User: I have an antibody Fv designed against a restriction endonuclease from an unclassified Methanosarcina, possibly just one domain of the enzyme.

Target: MDGYKFEEFMKCVYEDLGYSVYHTPFSGDQGADLILTSKRKTKIAVQVKRYSGKVSNSAVQEVVAAKGFYKCTEGIVVTNSYFTDSAKQLAEANFIDLVDRNELEKLINTIHD

Starting design: VH: EVQLVESGGGLVQPGGSLRLSCAASGFTIENYFMHWVRQSPGKGLEWVARINVYDGSTRYADSVKGRFTISADTSKNTAYLQMNSLRAEDTAIYYCSRGLISTDGSLRYWGQGTLVTVSS VL: DIQMTQSPILLSASVGDRVTITCRASQDISYSLAWYQQRTNGSPRLLIYSATSLQSGVPSRFSGSRSGTDFTLTISSLQPEDIADYYCQQYYKLPFTFGAGTKVEIK

The two are predicted to dock like this:
């Protein structure tokens, strides 16, 4: 699954969870691929990474910046892979949720349950 | 910075009722699954109930169905466990816990717990 | 309900020892397995999620592994602060279920 198809898949996942989802333009990289809007109008910045290797803290840095730019209260990095220790440390310090391959499988199962 | 603080535990007679509260800070509960888990010497750790705060859906352990009700109030950033028709076997420390955004997954944060004792 | 069989119940080891705690699930649970630490008078603390992923802030001496329905928590070099009870938990499907626990002590 290529990176754009993975982003569209994740958009569908979050739409099925009941969020309104804006897929940001790929050329306007402000650090998020998706912006989720809740029923209470709060926003969540989501960075989607399709990788063969581990996702580094740079993805977390991007989503932190996107939270500021899009005025989001929450941030997520989701991947079909795994995170480096430095990514986990930075995410904890900045309150970013990290969803690796195995947690993504659980998220998808939440929709089907 | 994420904190969960349980309250409302105490001593109650069999057949009585208690309402537990789980006050959250450092995040807003709107997008999370919130859980109650209890711990007793006889049964160890036992999952009790879950609410998906975003859609309001609830699930319960068979041992508490019909007696306990989990709920949430986003304006107070607080989850609740209403416990009715209490039995001696409900005696435990009750923890609330939170996972990731929008997933019924691992229990990432736990409160300090509140003791419920059901005894004559 | 999915049963989680945890062993040993008691583990006594020296500082610096490699220690291993195991959990067996009664059916396939994929990677939906967590390990928790609970110190005396404390609440559970997440160590490992998704069977193998280290939670942020947890020392790198902790690791998790999976072989089918058998799951392992390893402490590569036991430290005095690792005296605690340890629990596995499946979150594959409700009701979530826990192992009976392993008490780790320093001899």
């Amino acid at each position: 699954m290529d990176g754009y198809k993975f982003e569209e898949f994740m958009k569908c996942v979050y739409e099925d969870l009941g969020y309104s989802v804006y897929h940001t333009p790929f050329s306007g990289d402000q650090g998020a691929d998706l912006i989720l809007t809740s029923k209470r109008k709060t926003k969540i910045a989501v960075q989607v990474k399709r990788y063969s290797g581990k996702v580094s803290n740079s993805a977390v840095q991007e989503v932190v910046a996107a939270k500021g730019f899009y005025k989001c209260t929450e941030g997520i990095v989701v991947t079909n892979s795994y995170f480096t220790d430095s990514a986990k440390q930075l995410a904890e310090a900045n309150f970013i949720d990290l969803v690796d391959r195995n947690e993504l499988e659980k998220l998808i199962n939440t929709i089907h349950d | 910075e994420v904190q969960l603080v349980e309250s409302g535990g105490g001593l109650v007679q069999p057949g009585g009722s208690l309402r537990l509260s789980c006050a959250a800070s450092g995040f807003t509960i709107e997008n999370y699954f919130m859980h109650w888990v209890r711990q007793s010497p006889g049964k160890g750790l036992e999952w009790v109930a879950r609410i998906n705060v975003y859609d309001g859906s609830t699930r319960y352990a068979d041992s508490v169905k019909g007696r306990f009700t989990i709920s949430a109030d986003t304006s107070k950033n607080t989850a609740y466990l209403q416990m009715n028709s209490l039995r001696a076997e409900d005696t435990a420390i009750y923890y609330c816990s939170r996972g990731l955004i929008s997933t019924d997954g691992s229990l990432r944060y736990w409160g300090q717990g509140t003791l419920v004792t059901v005894s004559s | 309900d999915i049963q989680m069989t945890q062993s040993p119940i008691l583990l006594s080891a020296s500082v610096g020892d490699r220690v291993t705690i195991t959990c067996r699930a009664s059916q396939d649970i994929s990677y939906s397995l967590a390990w928790y630490q609970q110190r005396t008078n404390g609440s559970p603390r997440l160590l490992i999620y998704s069977a193998t992923s280290l939670q942020s802030g947890v020392p790198s001496r902790f690791s998790g592994s999976r072989s089918g329905t058998d799951f392992t928590l390893t402490i590569s070099s036991l430290q005095p602060e690792d005296i605690a009870d340890y629990y596995c938990q499946q979150y594959y499907k409700l009701p979530f279920t826990f192992g009976a626990g392993t008490k780790v002590e320093i001899k």

How does it sit?

Advisor: All structures and binding effects here come from computation rather than measurement. Numbering runs sequentially along each chain. HC and LC mark the antibody's heavy and light chains, and unmarked residues belong to the target.

HC CDR1 and CDR2 meet the region around Tyr19 and Ser38 to Thr42. In CDR3, HC Ile101 lies against the strand residues Ile44, Glu74, Ile76 and Asp97, while HC Arg98 and HC Arg108 form salt bridges with Asp97 and Glu103. The light chain reaches helices bearing Lys88 and Asn102 to Lys106. This design is our first template, the best so far, against which a variant is judged.

User: What does HC Tyr54Ser + LC Ser50Tyr do?

Advisor: HC Tyr54 rests on Gly18, Tyr19, Ser38 and Lys39 and hydrogen-bonds to the backbone of Gly18 and Lys39. LC Ser50 touches Asn102 and bonds to Glu103. Computed binding goes down sharply, and no reliable pose emerges. Losing one ring could leave a gap, and adding the other could crowd the helix.

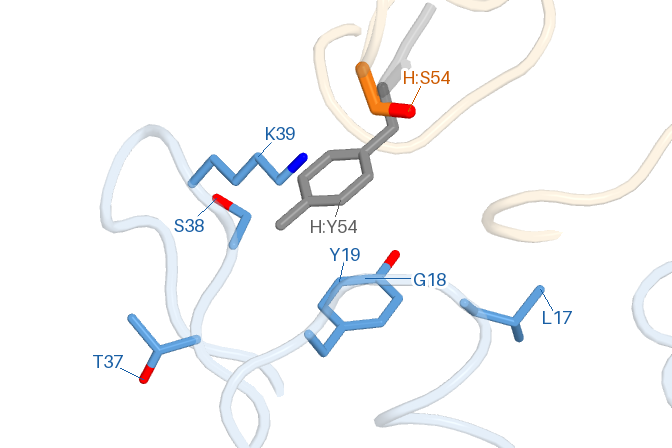
HC Tyr54Ser near Gly18, Tyr19, Ser38 and Lys39, with the old side chain gray, the new one orange and target residues blue. These views use one predicted model apiece and draw its polar contacts as dashes; a bond that most other predictions lack is treated as absent in the text.

User: And LC Tyr31Asn?

Advisor: LC Tyr31 leans on Asn102. Computed binding hardly moves, so the template stays. The asparagine keeps that contact and adds a hydrogen bond, perhaps offsetting the lost ring.

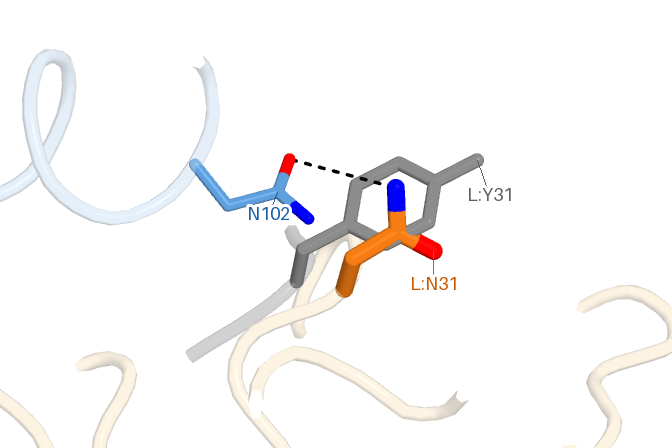
LC Tyr31Asn beside Asn102.

User: How about HC Asp104Lys + LC Tyr91Arg?

Advisor: Both original residues bond to Lys106 through their backbones, and LC Tyr91 also packs against it and bonds to Glu103. The pair is predicted to weaken binding greatly, leaving the pose uncertain. Two new positive charges near Lys106 may be repelled.

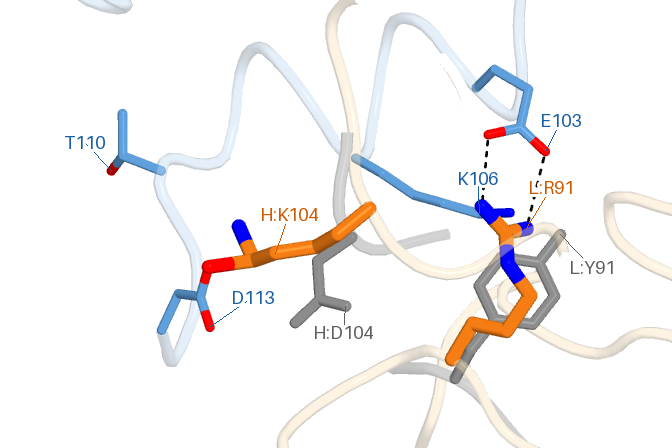
LC Tyr91Arg + HC Asp104Lys with Glu103, Lys106, Thr110 and Asp113.

User: What happens with HC Arg108Asn + LC Ser56Thr?

Advisor: HC Arg108 pairs with Glu103, while LC Ser56 touches Lys88 and Glu92 and bonds to the Lys88 backbone. Computed binding goes down. The threonine preserves those contacts and adds Gln89, but the asparagine finds no stable partner, making the lost salt bridge the likelier cause.

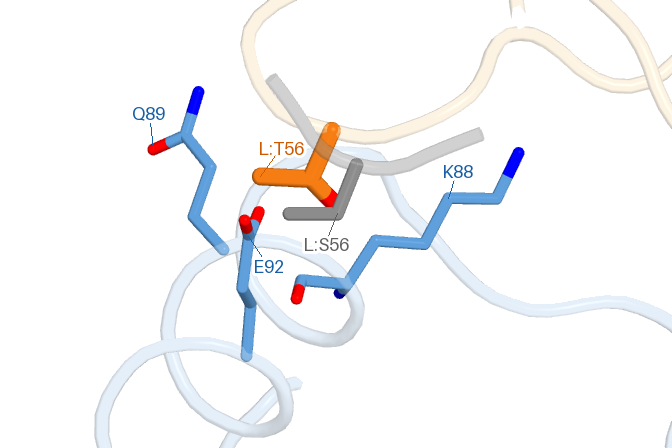
LC Ser56Thr among Lys88, Gln89 and Glu92.

User: And HC Glu30Asp + LC Ser30Phe?

Advisor: HC Glu30 hydrogen-bonds to Ser38, Thr42 and the Arg40 backbone, and LC Ser30 to Glu105. Here computed binding goes down steeply, with no dependable pose. Aspartate may be too short to reach the same partners, and phenylalanine lacks serine's hydroxyl, so either could be responsible.

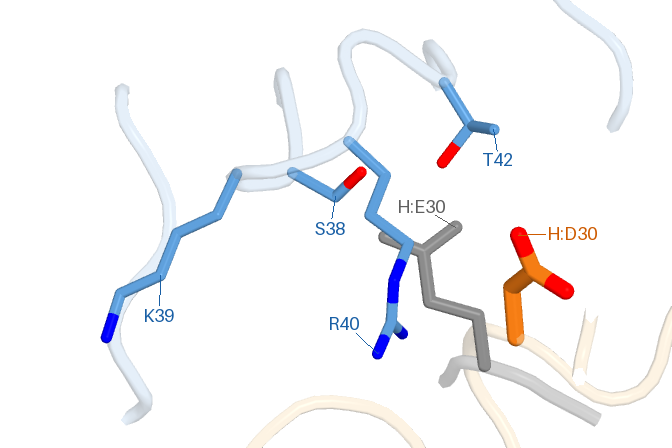
HC Glu30Asp beside Ser38, Arg40 and Thr42.

User: What about HC Ser106Glu + LC Phe96Trp?

Advisor: HC Ser106 only grazes Glu103, and LC Phe96 has no lasting target contact. Computed binding goes up, and this variant becomes the template. The tryptophan brushes Lys106 and HC Thr103 now packs against it, though HC Asp104 loses its bond there. The new glutamate sits near the like-charged Glu103, normally a drawback, so the contacts do not readily explain the gain.

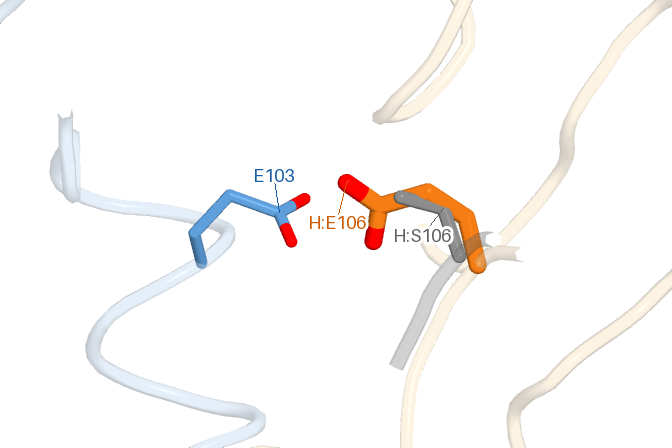
HC Ser106Glu next to Glu103.

User: How does HC Tyr54Pro + HC Ser102Ala fare?

Advisor: HC Tyr54 still spans the Gly18 and Lys39 loops, and HC Ser102 hydrogen-bonds to Tyr19. This combination is predicted to weaken binding severely. Proline retains only Tyr19, alanine just skims Tyr14 and Leu107, and HC Asn31 also loses its Tyr19 bond. The network around Tyr19 seems to unravel.

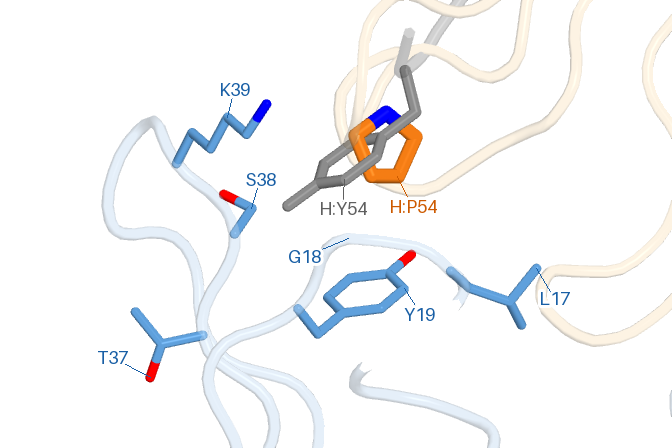
HC Tyr54Pro near Gly18, Tyr19, Ser38 and Lys39.

User: And LC Ser53Phe + LC Ser56Gly?

Advisor: In this template, LC Ser53 lightly touches Lys88 and Asp100, while LC Ser56 rests on Lys88 and bonds to Glu92. Computed binding goes down a long way. The phenylalanine reaches Tyr82, but the glycine scarcely meets Lys88 or Glu92. This charged surface may suit small polar side chains better.

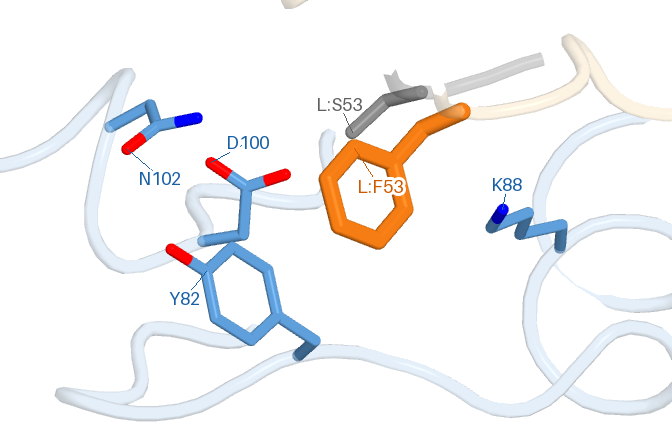
LC Ser53Phe with Tyr82, Lys88, Asp100 and Asn102.

User: What of HC Ser102Gly + LC Tyr31Asn?

Advisor: HC Ser102 bonds to Tyr19, and LC Tyr31 now only brushes Asn102. Together the substitutions are predicted to weaken binding markedly. The asparagine keeps that faint contact, but glycine gives up the Tyr19 bond, and neighboring HC Ile101 and HC Thr103 lose packing on Asp97 and Lys106. Glycine's flexibility may loosen the loop.

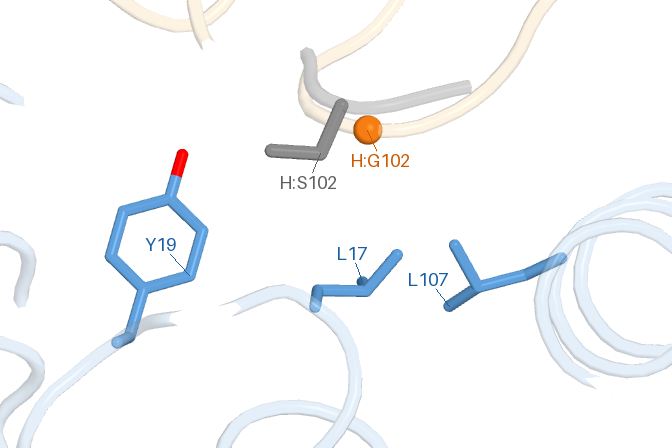
HC Ser102Gly near Leu17, Tyr19 and Leu107.

User: How about HC Asn31His + HC Tyr32Glu?

Advisor: HC Asn31 bonds to Tyr19 and packs against it, and HC Tyr32 bonds to Glu74. Computed binding goes down heavily, and the model cannot settle on a pose. Glutamate near Glu74 and Asp97 probably meets repulsion, though the bulkier histidine may contribute.

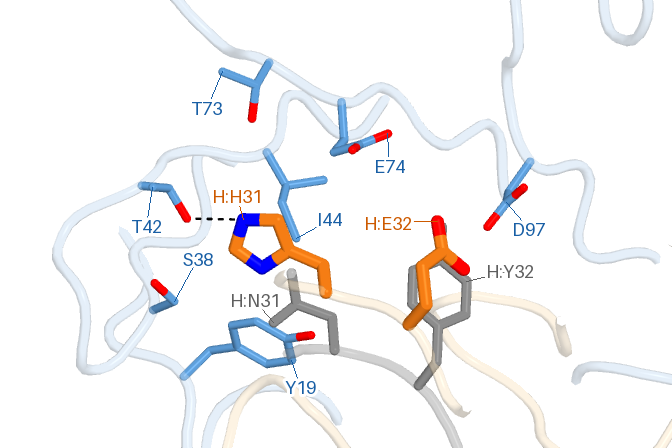
HC Asn31His + HC Tyr32Glu with Tyr19, Ile44, Glu74 and Asp97.

User: What does LC Tyr31Asn do alone on this template?

Advisor: LC Tyr31 has just its faint contact with Asn102. Computed binding is essentially unchanged, and the template stands. The asparagine touches Asn102 equally lightly, while LC Tyr49 gains a bond to Asp100. This points to HC Ser102Gly as the cause of the loss when the two are paired.

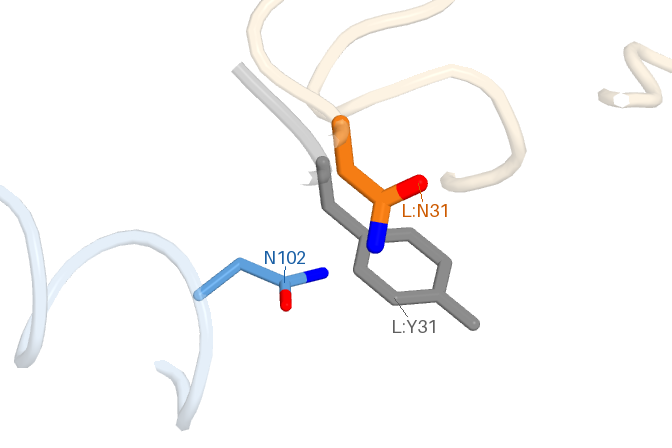
LC Tyr31Asn and the nearby Asn102.

User: And HC Ser102His?

Advisor: The serine offers a hydrogen bond to Tyr19. Replacing it is predicted to strengthen binding greatly, giving a new template. Histidine keeps the bond and also packs against Tyr14, Leu17 and Tyr19. Its ring probably fills a hydrophobic hollow that serine leaves open, while still satisfying the tyrosine. Elsewhere, HC Tyr32 gains a bond to Asp97.

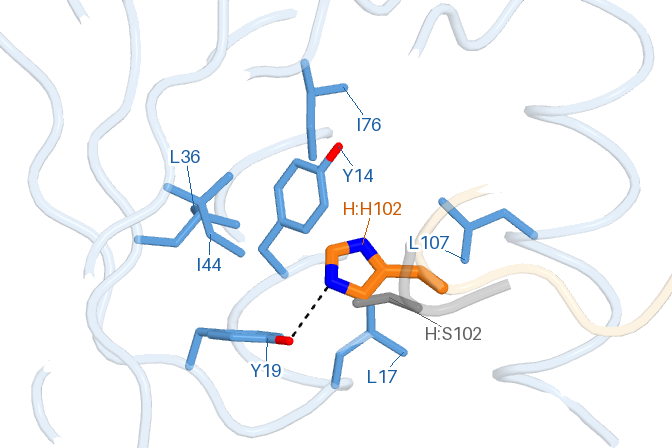
HC Ser102His among Tyr14, Leu17, Tyr19 and Leu107.

User: What happens with HC Tyr54Phe + HC Thr103Lys?

Advisor: HC Tyr54 bonds to the Gly18 and Lys39 backbone, and HC Thr103 lies against Lys106. Computed binding goes down sharply, without a trustworthy pose. Phenylalanine keeps the ring but lacks the hydrogen-bonding hydroxyl, while lysine brings a like charge toward Lys106. Either could account for it.

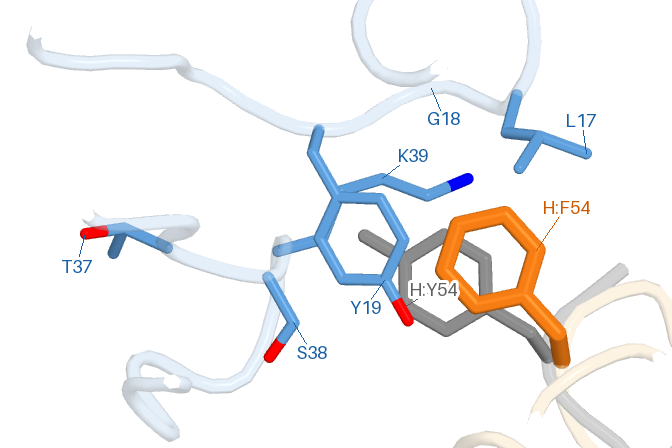
HC Tyr54Phe near Gly18, Tyr19, Ser38 and Lys39.

User: And HC Gly56Asp + LC Ser32Thr?

Advisor: Neither original residue touches the target consistently. The pair is predicted to strengthen binding and is carried forward as the template. The aspartate remains out of contact, and the threonine only grazes Lys106. Elsewhere, HC Leu100 gains Leu98, HC His102 gains Leu107 and HC Arg108 regains its Glu103 salt bridge, though LC Tyr49 and LC Tyr91 lose contacts with Glu103. The benefit may be indirect, through a better-seated HC CDR3.

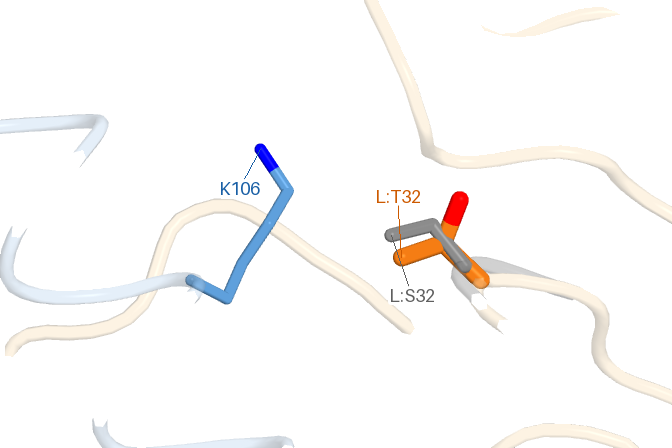
LC Ser32Thr beside Lys106.

User: What about HC Tyr32Arg + HC Tyr54Glu?

Advisor: HC Tyr32 bonds to Glu74 and Asp97, and HC Tyr54 holds its usual loop contacts. Computed binding goes down steeply. Arginine forms salt bridges with both acids, but the glutamate makes only a backbone bond to Arg40, and HC Glu30 loses Ser38, Arg40 and Thr42. Disruption at that edge plausibly outweighs any benefit from the charge pairing.

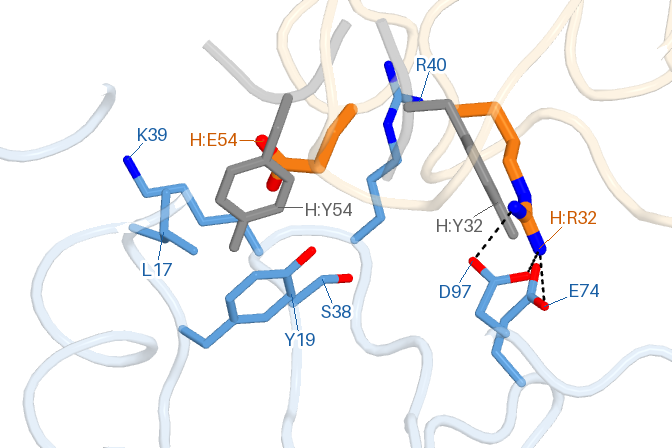
HC Tyr54Glu + HC Tyr32Arg with Tyr19, Lys39, Arg40, Glu74 and Asp97.

User: How does HC His102Gly + HC Glu106Ser fare?

Advisor: HC His102 nestles among Tyr14, Leu17, Tyr19 and Leu107, and HC Glu106 sits near Glu103. This variant is predicted to weaken binding greatly. Both new residues make only glancing contacts, and HC Leu100 loses Leu98 and Val99. Emptying the hollow is the likely main cause, although the serine also undoes part of a favorable pair.

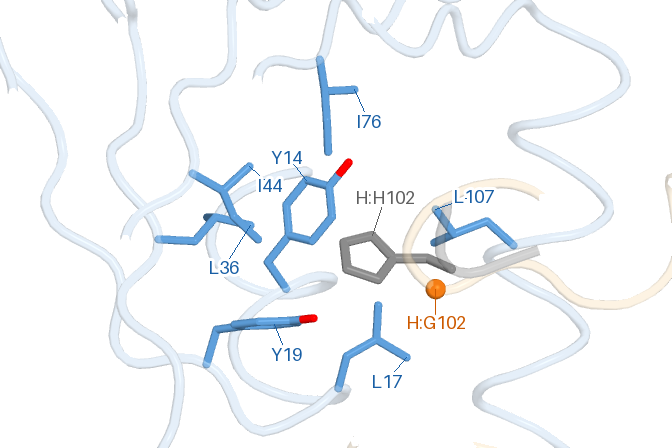
HC His102Gly near Tyr14, Leu17, Tyr19 and Leu107.

User: And HC Thr28Asn?

Advisor: HC Thr28 bonds to Glu74 through both backbone and side chain. Computed binding holds about level, so the template is kept. Asparagine retains the backbone bond and reaches Thr42, while HC Asn31 replaces HC Tyr32 in bonding to Glu74. It looks like an even exchange of polar contacts.

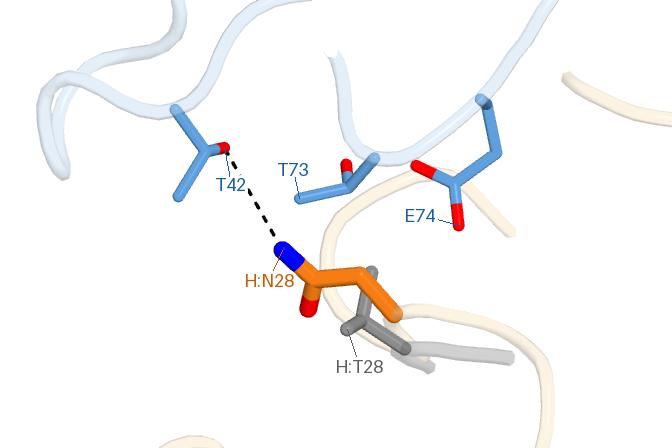
HC Thr28Asn with Thr42, Thr73 and Glu74.

User: Which design comes out best overall?

Advisor: The current template, which carries HC Gly56Asp + HC Ser102His + HC Ser106Glu + LC Ser32Thr + LC Phe96Trp. Its modelled interface is confident, and its computed binding is far stronger than the starting design's.

Final design: VH: EVQLVESGGGLVQPGGSLRLSCAASGFTIENYFMHWVRQSPGKGLEWVARINVYDDSTRYADSVKGRFTISADTSKNTAYLQMNSLRAEDTAIYYCSRGLIHTDGELRYWGQGTLVTVSS VL: DIQMTQSPILLSASVGDRVTITCRASQDISYTLAWYQQRTNGSPRLLIYSATSLQSGVPSRFSGSRSGTDFTLTISSLQPEDIADYYCQQYYKLPWTFGAGTKVEIK

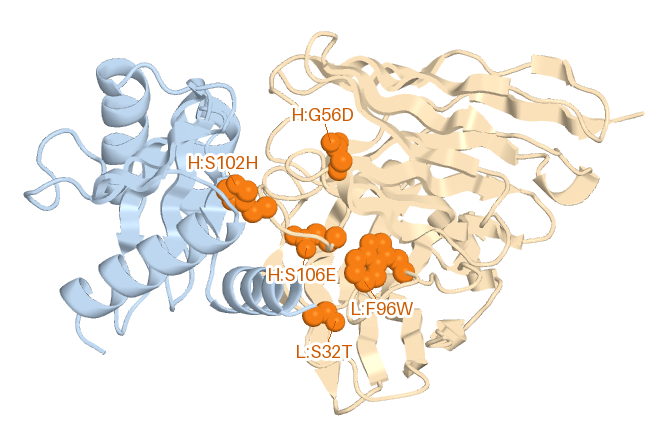
The whole final complex, with the target pale blue, the binder pale orange and side chains that differ from the start as orange spheres.

User: So what does this target want from a binder?

Advisor: Most clearly, the predictions favor a ring that can hydrogen-bond, like HC His102, in the hollow lined by Tyr14, Leu17, Tyr19 and Leu107. Beside it, hydrophobic HC Leu100 and HC Ile101 cover the strands, while HC Arg98 and HC Arg108 answer Asp97 and Glu103 with positive charge.

They also favor keeping HC Tyr54 against the Gly18 and Lys39 loops, a long acidic HC Glu30 reaching Ser38 and Thr42, hydrogen-bond donors at HC Asn31 and HC Tyr32, and small polar residues at LC Ser53 and LC Ser56. That evidence is less direct, since substitutions there all come in pairs. LC Tyr31 and HC Thr28 both tolerate asparagine.

The predictions argue against glycine at HC position 102 and, more tentatively, against replacing HC Tyr54, adding positive charge near Lys106 or facing Glu74 and Asp97 with another acid.